# An antibody Fv against a Coriobacteriia NUDIX hydrolase

The starting design was an antibody Fv whose loops straddled a long surface loop of its target, a NUDIX hydrolase from Coriobacteriia. All structures and binding effects described here were computed, not measured.

Target: ATEQAAGTSGKRTSDAVSIVPITRDGNLVLIREFRYPLNSWVVGLPAGLVEPGEDLAVAVDRELREETGYGLRTDIPEGAVELLPQAGHSSTGMSDESVQTVFAQVEKDEAAHPEHGELIEVFTLPLREVPRFLKQNPLPLGTRLQLVLEIFARNAK

Starting Fv: VH: QVQLQQSAAELARPGASVKMSCKASGYTSTYYSIHWVKQRPGQGLEWIGYINMYSGDTEYNQNFKDKTTLTADKSSSTAYMQLNSLTSEDSAVYYCARNDRVPPTEYWGQGTLVTVSA VL: DIVLTQSPASLAVSLGQRATISCRASESVDMVIWKYLNWFQQTPGQPPKLLIYGASKLQSGVPARFSGSGSGTDFSLNIHPMEEDDTAMYFCQQTYEDQYTFGGGTKLEIK

In silico complex, binder last:
């Protein structure tokens, strides 16, 4: 049986995860999210909080299913989640929130019923199309996504 | 902690069919796949296919598509593989395997020996 | 299908020395940060045991004397120092395509 720890101090903010979800055939699963401080739609990565004591991969799978209707692949012997070397912070020295960026191998769950709100739209972007997307996208990009896309664009041939 | 228990050895005649099972216990996830692998005596490993235990979706090695049928019973956490139209080439040990997502861990059953003799 | 060619087919190594097994894929098995190349050990009468996943990542419970390396089409498994318990068959596997394949195997034994 699985139980979450009871009595955990309420003073600690949960870590956050930002997910780079990639399907077997090389598509990024991205979102457009409306952000009130910007009064605009922003293209970004699926993201959410990791609760104290929650296994990171469990949190990633949950957030993916809730936000996108995708989940971690089950067909491979490799782990579906890969951590980047160190967690990044949302802003240096301004927050005690820790954001862990992960790469995730994902598959669409045709039976899934995503629980994301009306302020989130899901779409896919083939990796080979990233250079064109960067040139043509009219919406602001989240900072982590922009960095990831620039790296993919440099490695495109 | 995760264990895969496979069904007992099978002795069969050419042309018959056999159906073997792979029961998972000790798991904590509802989303996993079971792979099947063939190994003839003194030979290497051949991937047969997998079945997604949640969705029932399957993927087969092309060489086994007409030979095998993969099914699942979610309520008992049991995967099944049926081999049809048996020949001596089907005499082998058949393994099932499961991958956990975290930590990335692979679990194998003990194998089911199938012997086809006239 | 992606063909995996292992070499050598058989290898004898003295205790304490280094054993190296190669696996060559007929096409690249890399995507993004992932390398879809795994290594298995099999002793007679036992199921295979995963040693290395993702080309170089050590499976939990596997001794650190095992290591993997490579990318694209060329991969290696290294065992150093060689110990008696390492006598076994070794197989590479690719999971890059939906048609998974194994290498032909390498028999490793103590010289």
């Amino acid at each position: 049986a699985t139980e979450q720890a009871a009595g955990t101090s309420g003073k600690r903010t949960s870590d956050a995860v930002s997910i780079v979800p990639i399907t077997r055939d090389g598509n990024l699963v991205l979102i457009r999210e409306f952000r009130y401080p910007l009064n605009s739609w922003v293209v970004g990565l699926p993201a959410g909080l990791v609760e104290p004591g929650e296994d990171l991969a469990v949190a990633v799978d949950r957030e993916l299913r809730e936000e996108t209707g995708y989940g971690l692949r089950t067909d491979i012997p490799e782990g579906a989640v890969e951590l980047l070397p160190q967690a990044g912070h949302s802003s240096t020295g301004m927050s005690d929130e820790s954001v862990q960026t992960v790469f995730a191998q994902v598959e669409k769950d045709e039976a899934a019923h995503p629980e994301h709100g009306e302020l989130i739209e899901v779409f896919t972007l083939p990796l080979r199309e990233v250079p064109r997307f960067l040139k043509q996208n009219p919406l602001p990009l989240g900072t982590r996504l922009q960095l990831v896309l620039e790296i993919f664009a440099r490695n495109a041939k | 902690q995760v264990q895969l228990q496979q069904s007992a050895a099978e002795l069969a005649r050419p042309g018959a069919s056999v159906k073997m099972s792979c029961k998972a216990s000790g798991y904590t996830s509802t989303y996993y796949s079971i792979h099947w692998v063939k190994q003839r005596p003194g030979q290497g490993l051949e991937w047969i296919g997998y079945i997604n235990m949640y969705s029932g979706d399957t993927e087969y090695n092309q060489n086994f598509k007409d030979k095998t049928t993969l099914t699942a019973d979610k309520s008992s956490s049991t995967a099944y593989m049926q081999l049809n139209s048996l020949t001596s080439e089907d005499s082998a040990v058949y393994y099932c395997a499961r991958n956990d997502r975290v930590p990335p861990t692979e679990y194998w059953g003990q194998g089911t020996l199938v012997t086809v003799s006239a | 299908d992606i063909v995996l060619t292992q070499s050598p087919a058989s290898l004898a190594v003295s205790l304490g020395q280094r054993a190296t097994i190669s696996c060559r894929a007929s096409e690249s098995v890399d995507m993004v940060i992932w390398k879809y190349l795994n290594w298995f050990q099999q002793t007679p009468g036992q199921p295979p045991k995963l040693l290395i996943y993702g080309a170089s990542k050590l499976q939990s419970g596997v001794p650190a004397r095992f290591s993997g390396s490579g990318s694209g089409t060329d991969f290696s498994l290294n065992i150093h120092p060689m110990e008696e318990d390492d006598t076994a068959m070794y197989f590479c596997q690719q999971t890059y395509e939906d048609q998974y394949t194994f290498g032909g195997g390498t028999k490793l034994e103590i010289k």

Numbering is sequential along each chain. Binder residues are marked VH or VL; unmarked residues belong to the target.

Both chains gripped the target's R73–A80 loop. VH S33 hydrogen-bonded to T74, VH H35 and VL Y100 to D75, and VL N38 and VL T95 to E78. On one side, VH R101 formed a salt bridge with helical D61. On the other, CDR-L1 lay across strand residues I22, F103 and Q105. This design was the first reference, the running best against which mutations were compared.

## Round 1

With VH S33L and VL W34Y, computed binding went down sharply. No reliable pose emerged. The serine had bonded to T74, and the tryptophan had covered I22 and F103–Q105. Leucine may have crowded the loop, or tyrosine may have covered too little of the strands.

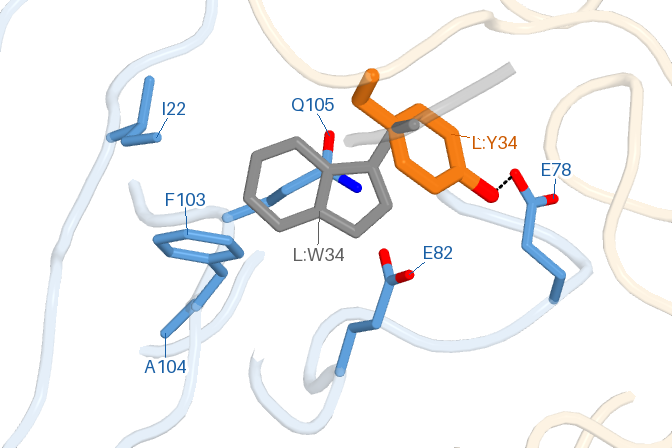
VL W34Y near target I22, F103 and Q105, with the old side chain gray, the new one orange and target residues blue. Only one of the repeated predictions is pictured each time, with dashes for its possible hydrogen bonds; the text counts only contacts that most of the models share.

## Round 2

VH Y50T with VL Y100F was predicted to be harmless but no improvement, so the reference stayed. Threonine only grazed D75, where tyrosine had packed. Phenylalanine still lay against D75 but lost the hydrogen bonds to it and R24, suggesting that these were dispensable here.

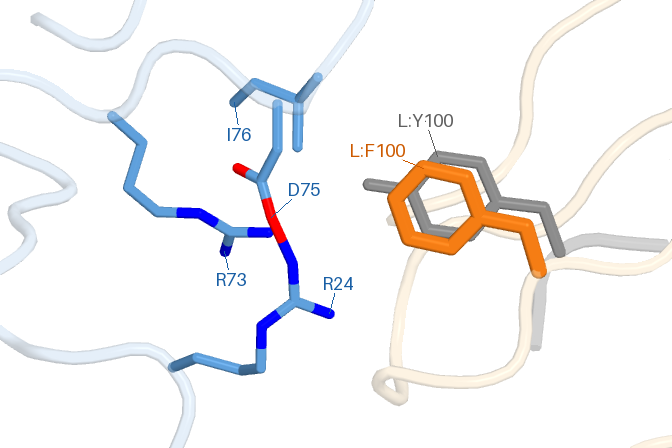
VL Y100F beside target R24 and D75.

## Round 3

The combination of VH R101Y, VL Y36M and VL Y53N ranked better and became the reference. VH Y101 replaced the D61 salt bridge with a hydrogen bond, packed against A57 and removed a positive charge near R65. Flexible VL M36 gave up a hydrogen bond to Q105 but touched I76 and E78 as well as Q105. VL N53, in the framework, added bonds to the backbone of P77 and E78. Any of these could have contributed.

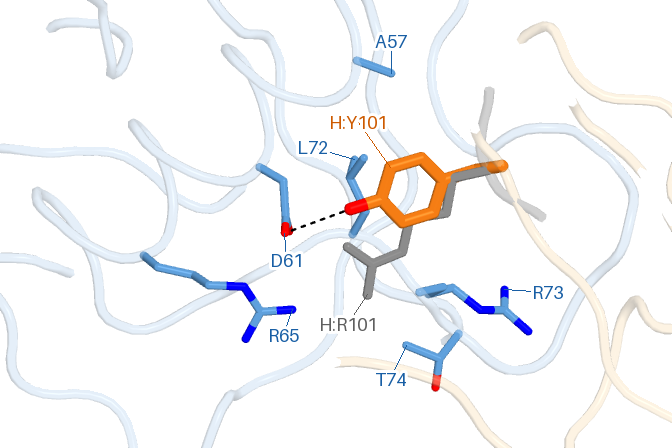
VH R101Y among target A57, D61, R65 and L72.

## Round 4

Computed binding went up with VH N99T and VH Y101R, and both were carried forward. Threonine kept the asparagine's packing on I76 and P77, reached D75 and hydrogen-bonded to the T74 backbone. The returning arginine restored the D61 salt bridge, so the gains over the start did not require tyrosine there.

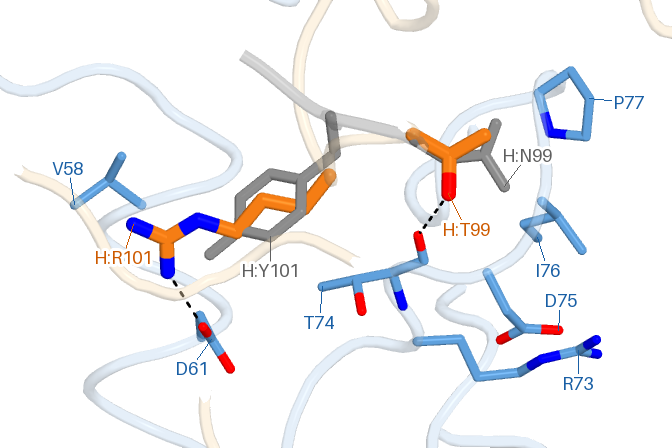
VH Y101R and VH N99T with target D61 and T74–P77.

## Round 5

VH S33A, VH V102T and VL N38Q were together inferior by the score. Alanine could not hydrogen-bond to T74, and the longer glutamine lost E78 while still touching P77. These losses plausibly outweighed closer packing of VH T102 on A57 and a new salt bridge from VH R101 to E107.

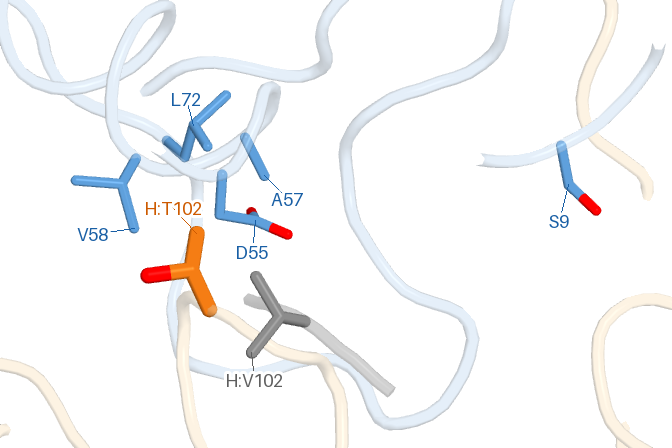
VH V102T near target D55 and A57.

## Round 6

Pairing VH R101V with VL W34D was predicted to be very harmful. The model found no dependable pose. Valine could not replace the salt bridge to D61, while aspartate would put a charge on a largely nonpolar patch bordered by acidic E82.

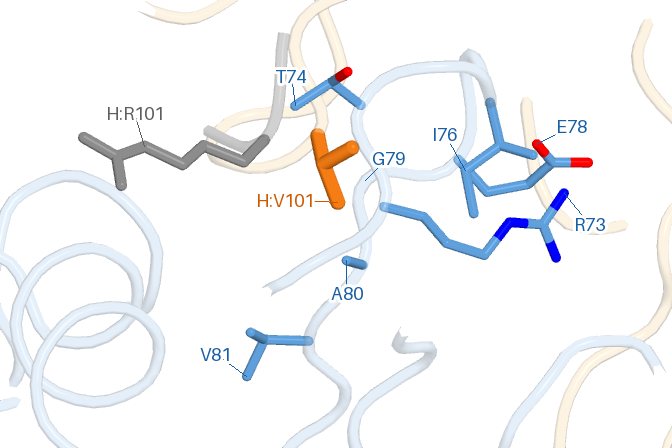
VH R101V laid onto the reference pose, with target R73, T74 and A80.

## Round 7

VH D100N with VL I33K ranked far worse. The aspartate had only brushed the target loop, and asparagine made no stable contact. Lysine kept the isoleucine's contact with F103 but lost E82, forming no salt bridge despite its complementary charge. These small contact changes did not explain so large a drop.

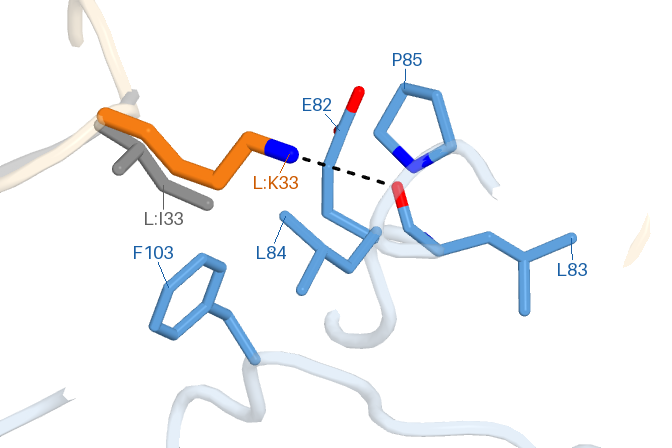
VL I33K beside target E82 and F103.

## Round 8

VH Y50F plus VL G54N was computed to be unfavorable. Phenylalanine packed on D75 as tyrosine had. The glycine had skimmed E78, whereas asparagine skimmed E82, and both VL M36 and VL N38 lost their packing on E78. The added side chain may have disturbed that pocket.

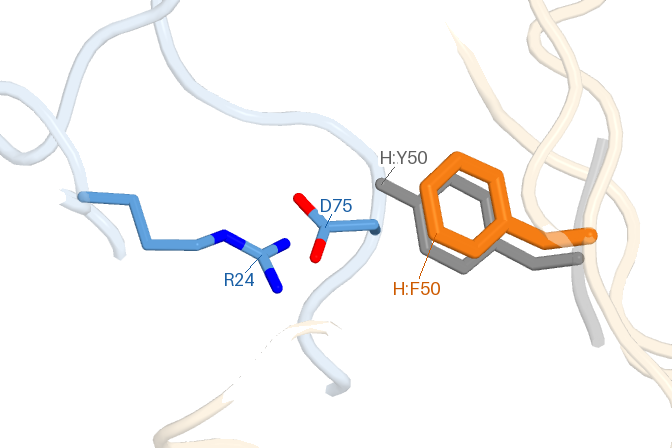
VH Y50F with target R24 and D75.

## Round 9

After VL M31W and VL M36Y, computed binding fell steeply. No pose could be trusted. VL M31 had touched I22, R24 and Q105, and VL M36 had touched I76, E78 and Q105. Because the starting design accommodated VL Y36, the bulky tryptophan was the likelier culprit, though it was not tested alone.

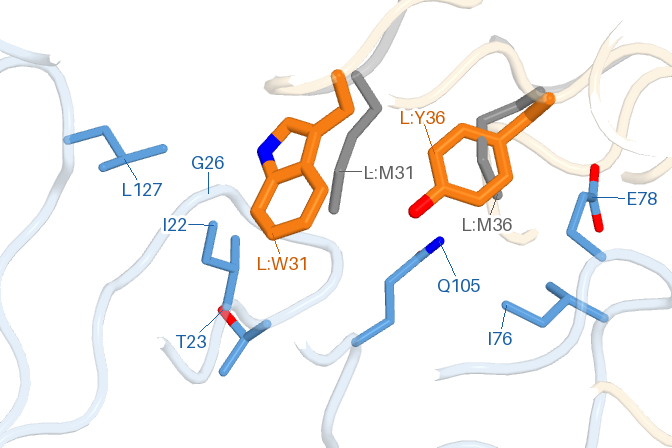
VL M31W and VL M36Y laid onto the reference pose, near target I22, I76, E78 and Q105.

## Round 10

VH P103S with VL E97S was superior by the score and became the reference. Neither old residue had a lasting contact, and the serines only grazed G79 and R24, respectively. However, VH R101 gained a backbone-to-backbone hydrogen bond with A80, and VL Y100 packed on D75. Removing proline may have let CDR-H3 settle differently.

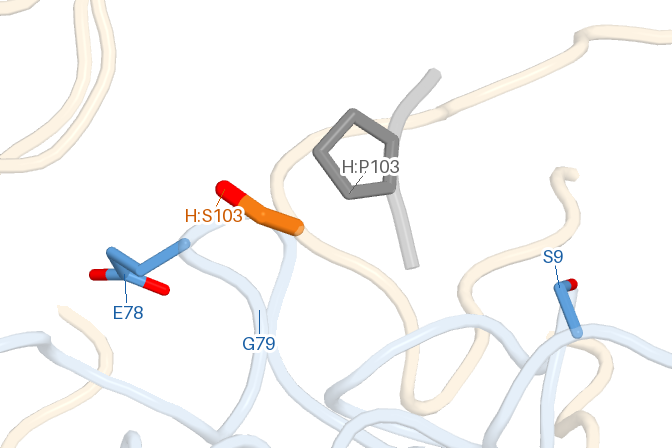
VH P103S near target E78 and G79.

## Round 11

The set of VH Y31T, VH D100W and VH P104T was predicted to be harmful. The short VH T31 largely gave up the tyrosine's packing on R65, VH T104 lost the proline's contact with E78, and the tryptophan found no steady partner. VH Y54 also lost hold of D109.

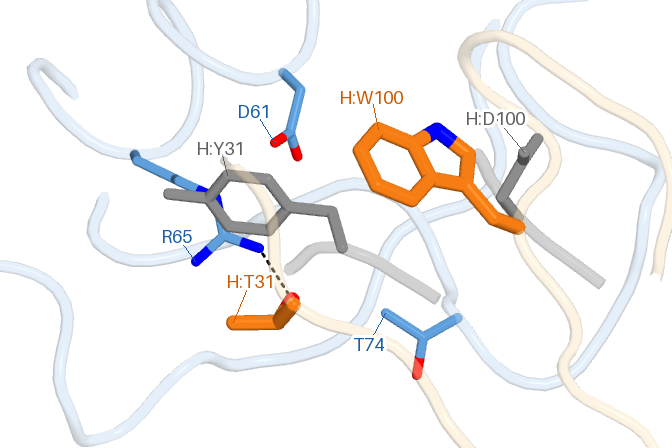
VH Y31T and VH D100W with target D61, R65 and T74.

## Round 12

Computed binding was essentially unchanged by VH Y50I and VL D98P, and neither was kept. Like their predecessors, isoleucine packed on D75 and proline on R24. VL V32 gained L127 and the VL Y96 backbone bonded to R24, perhaps offsetting lost bonds from VH R101 to A80 and VL Y100 to R24.

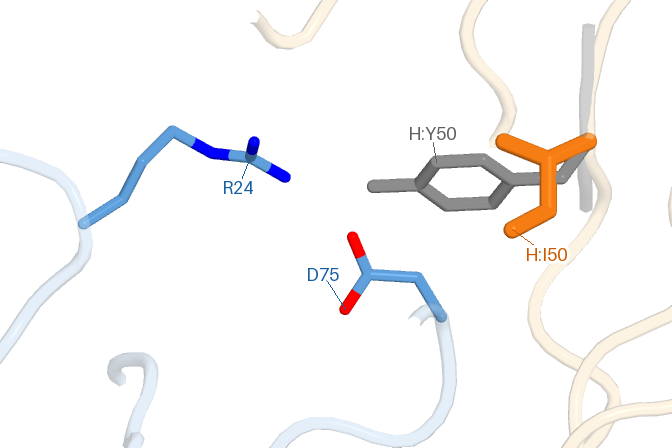
VH Y50I with target R24 and D75.

## Round 13

VH T99N and VL W34F together ranked much worse. Asparagine lost the bond to the T74 backbone. The smaller phenylalanine ring kept F103–Q105 but left I22 for A80 and V81. Meanwhile VH R101 lost its A80 bond and came close to the like charge of R65. Either mutation could have unsettled the fit.

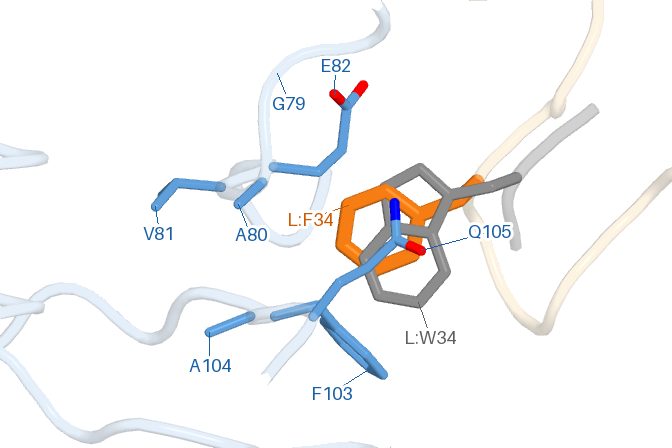
VL W34F against target A80–E82 and F103–Q105.

## Round 14

VH R101F, VL I33S and VL Y100N were computed to be strongly unfavorable. The pose shifted. Phenylalanine packed around D61 without the salt bridge or the A80 bond, and serine withdrew almost entirely from E82 and F103. Asparagine lost R24 and D75 altogether, whereas phenylalanine at that position had retained D75 packing in round 2.

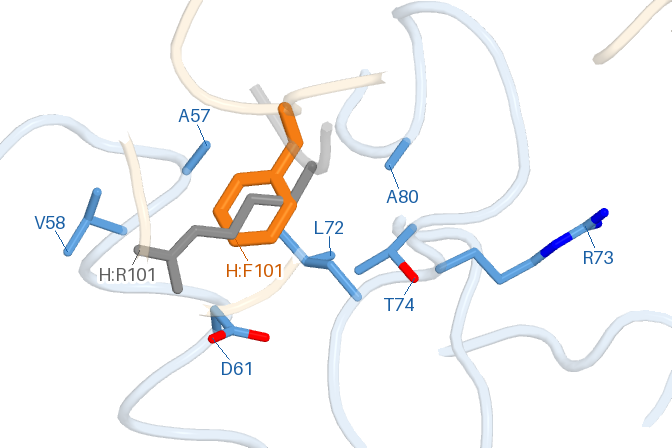
VH R101F among target A57, D61, L72 and A80.

## Round 15

With VL I33V and VL N38G, computed binding went down. Valine still reached F103 but not E82, and glycine had no side chain to bond with E78. A new backbone bond from VH D100 to E78 apparently did not compensate, and VH R101 again lost A80 and approached R65.

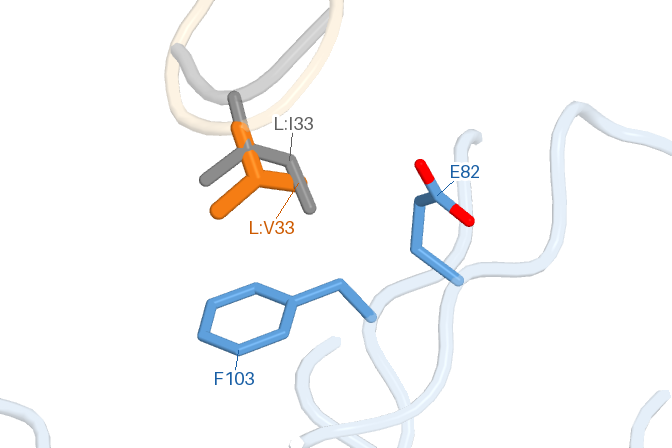
VL I33V beside target E82 and F103.

## The final design

The round 10 design was the best overall and ranked far better than the start, with a confidently predicted interface. It carried VH N99T, VH P103S, VL Y36M, VL Y53N and VL E97S.

Final Fv: VH: QVQLQQSAAELARPGASVKMSCKASGYTSTYYSIHWVKQRPGQGLEWIGYINMYSGDTEYNQNFKDKTTLTADKSSSTAYMQLNSLTSEDSAVYYCARTDRVSPTEYWGQGTLVTVSA VL: DIVLTQSPASLAVSLGQRATISCRASESVDMVIWKMLNWFQQTPGQPPKLLINGASKLQSGVPARFSGSGSGTDFSLNIHPMEEDDTAMYFCQQTYSDQYTFGGGTKLEIK

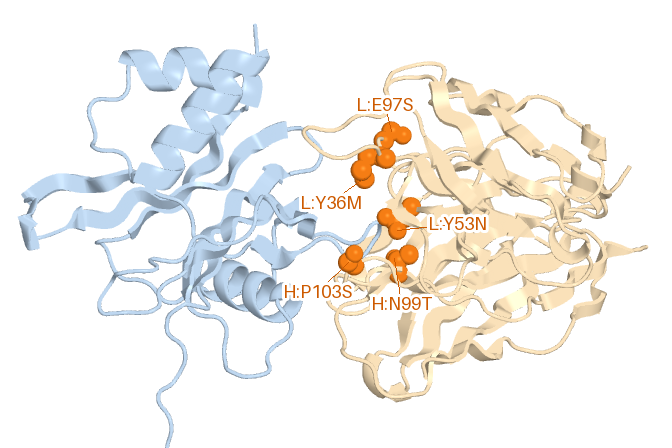
The final complex, with the target pale blue, the binder pale orange and side chains differing from the start as orange spheres.

## What this target wants

Mutations were always tested in groups, so preferences at single positions are inferences. Around the target loop, the predictions favor compact hydrogen-bonding side chains: VH S33 and VH T99 for T74, VH H35 for D75, and VL N38 and VL T95 for E78. Flexible VL M36 and polar VL N53 fit alongside them. At D75, they favor an aromatic VL residue 100, with its hydroxyl apparently optional, while VH position 50 tolerates threonine or isoleucine.

On the strands, they favor nonpolar cover from VL W34 and VL I33, with VL K57 pairing with E82. At the helix, they favor VH R101 reaching D61 while staying clear of R65, though tyrosine also appeared in an improved design.

The predictions argue against replacing VL W34, shrinking or charging VL I33, changing VH S33 or VL N38, and adding bulk at VL M31. Every design that did so ranked worse.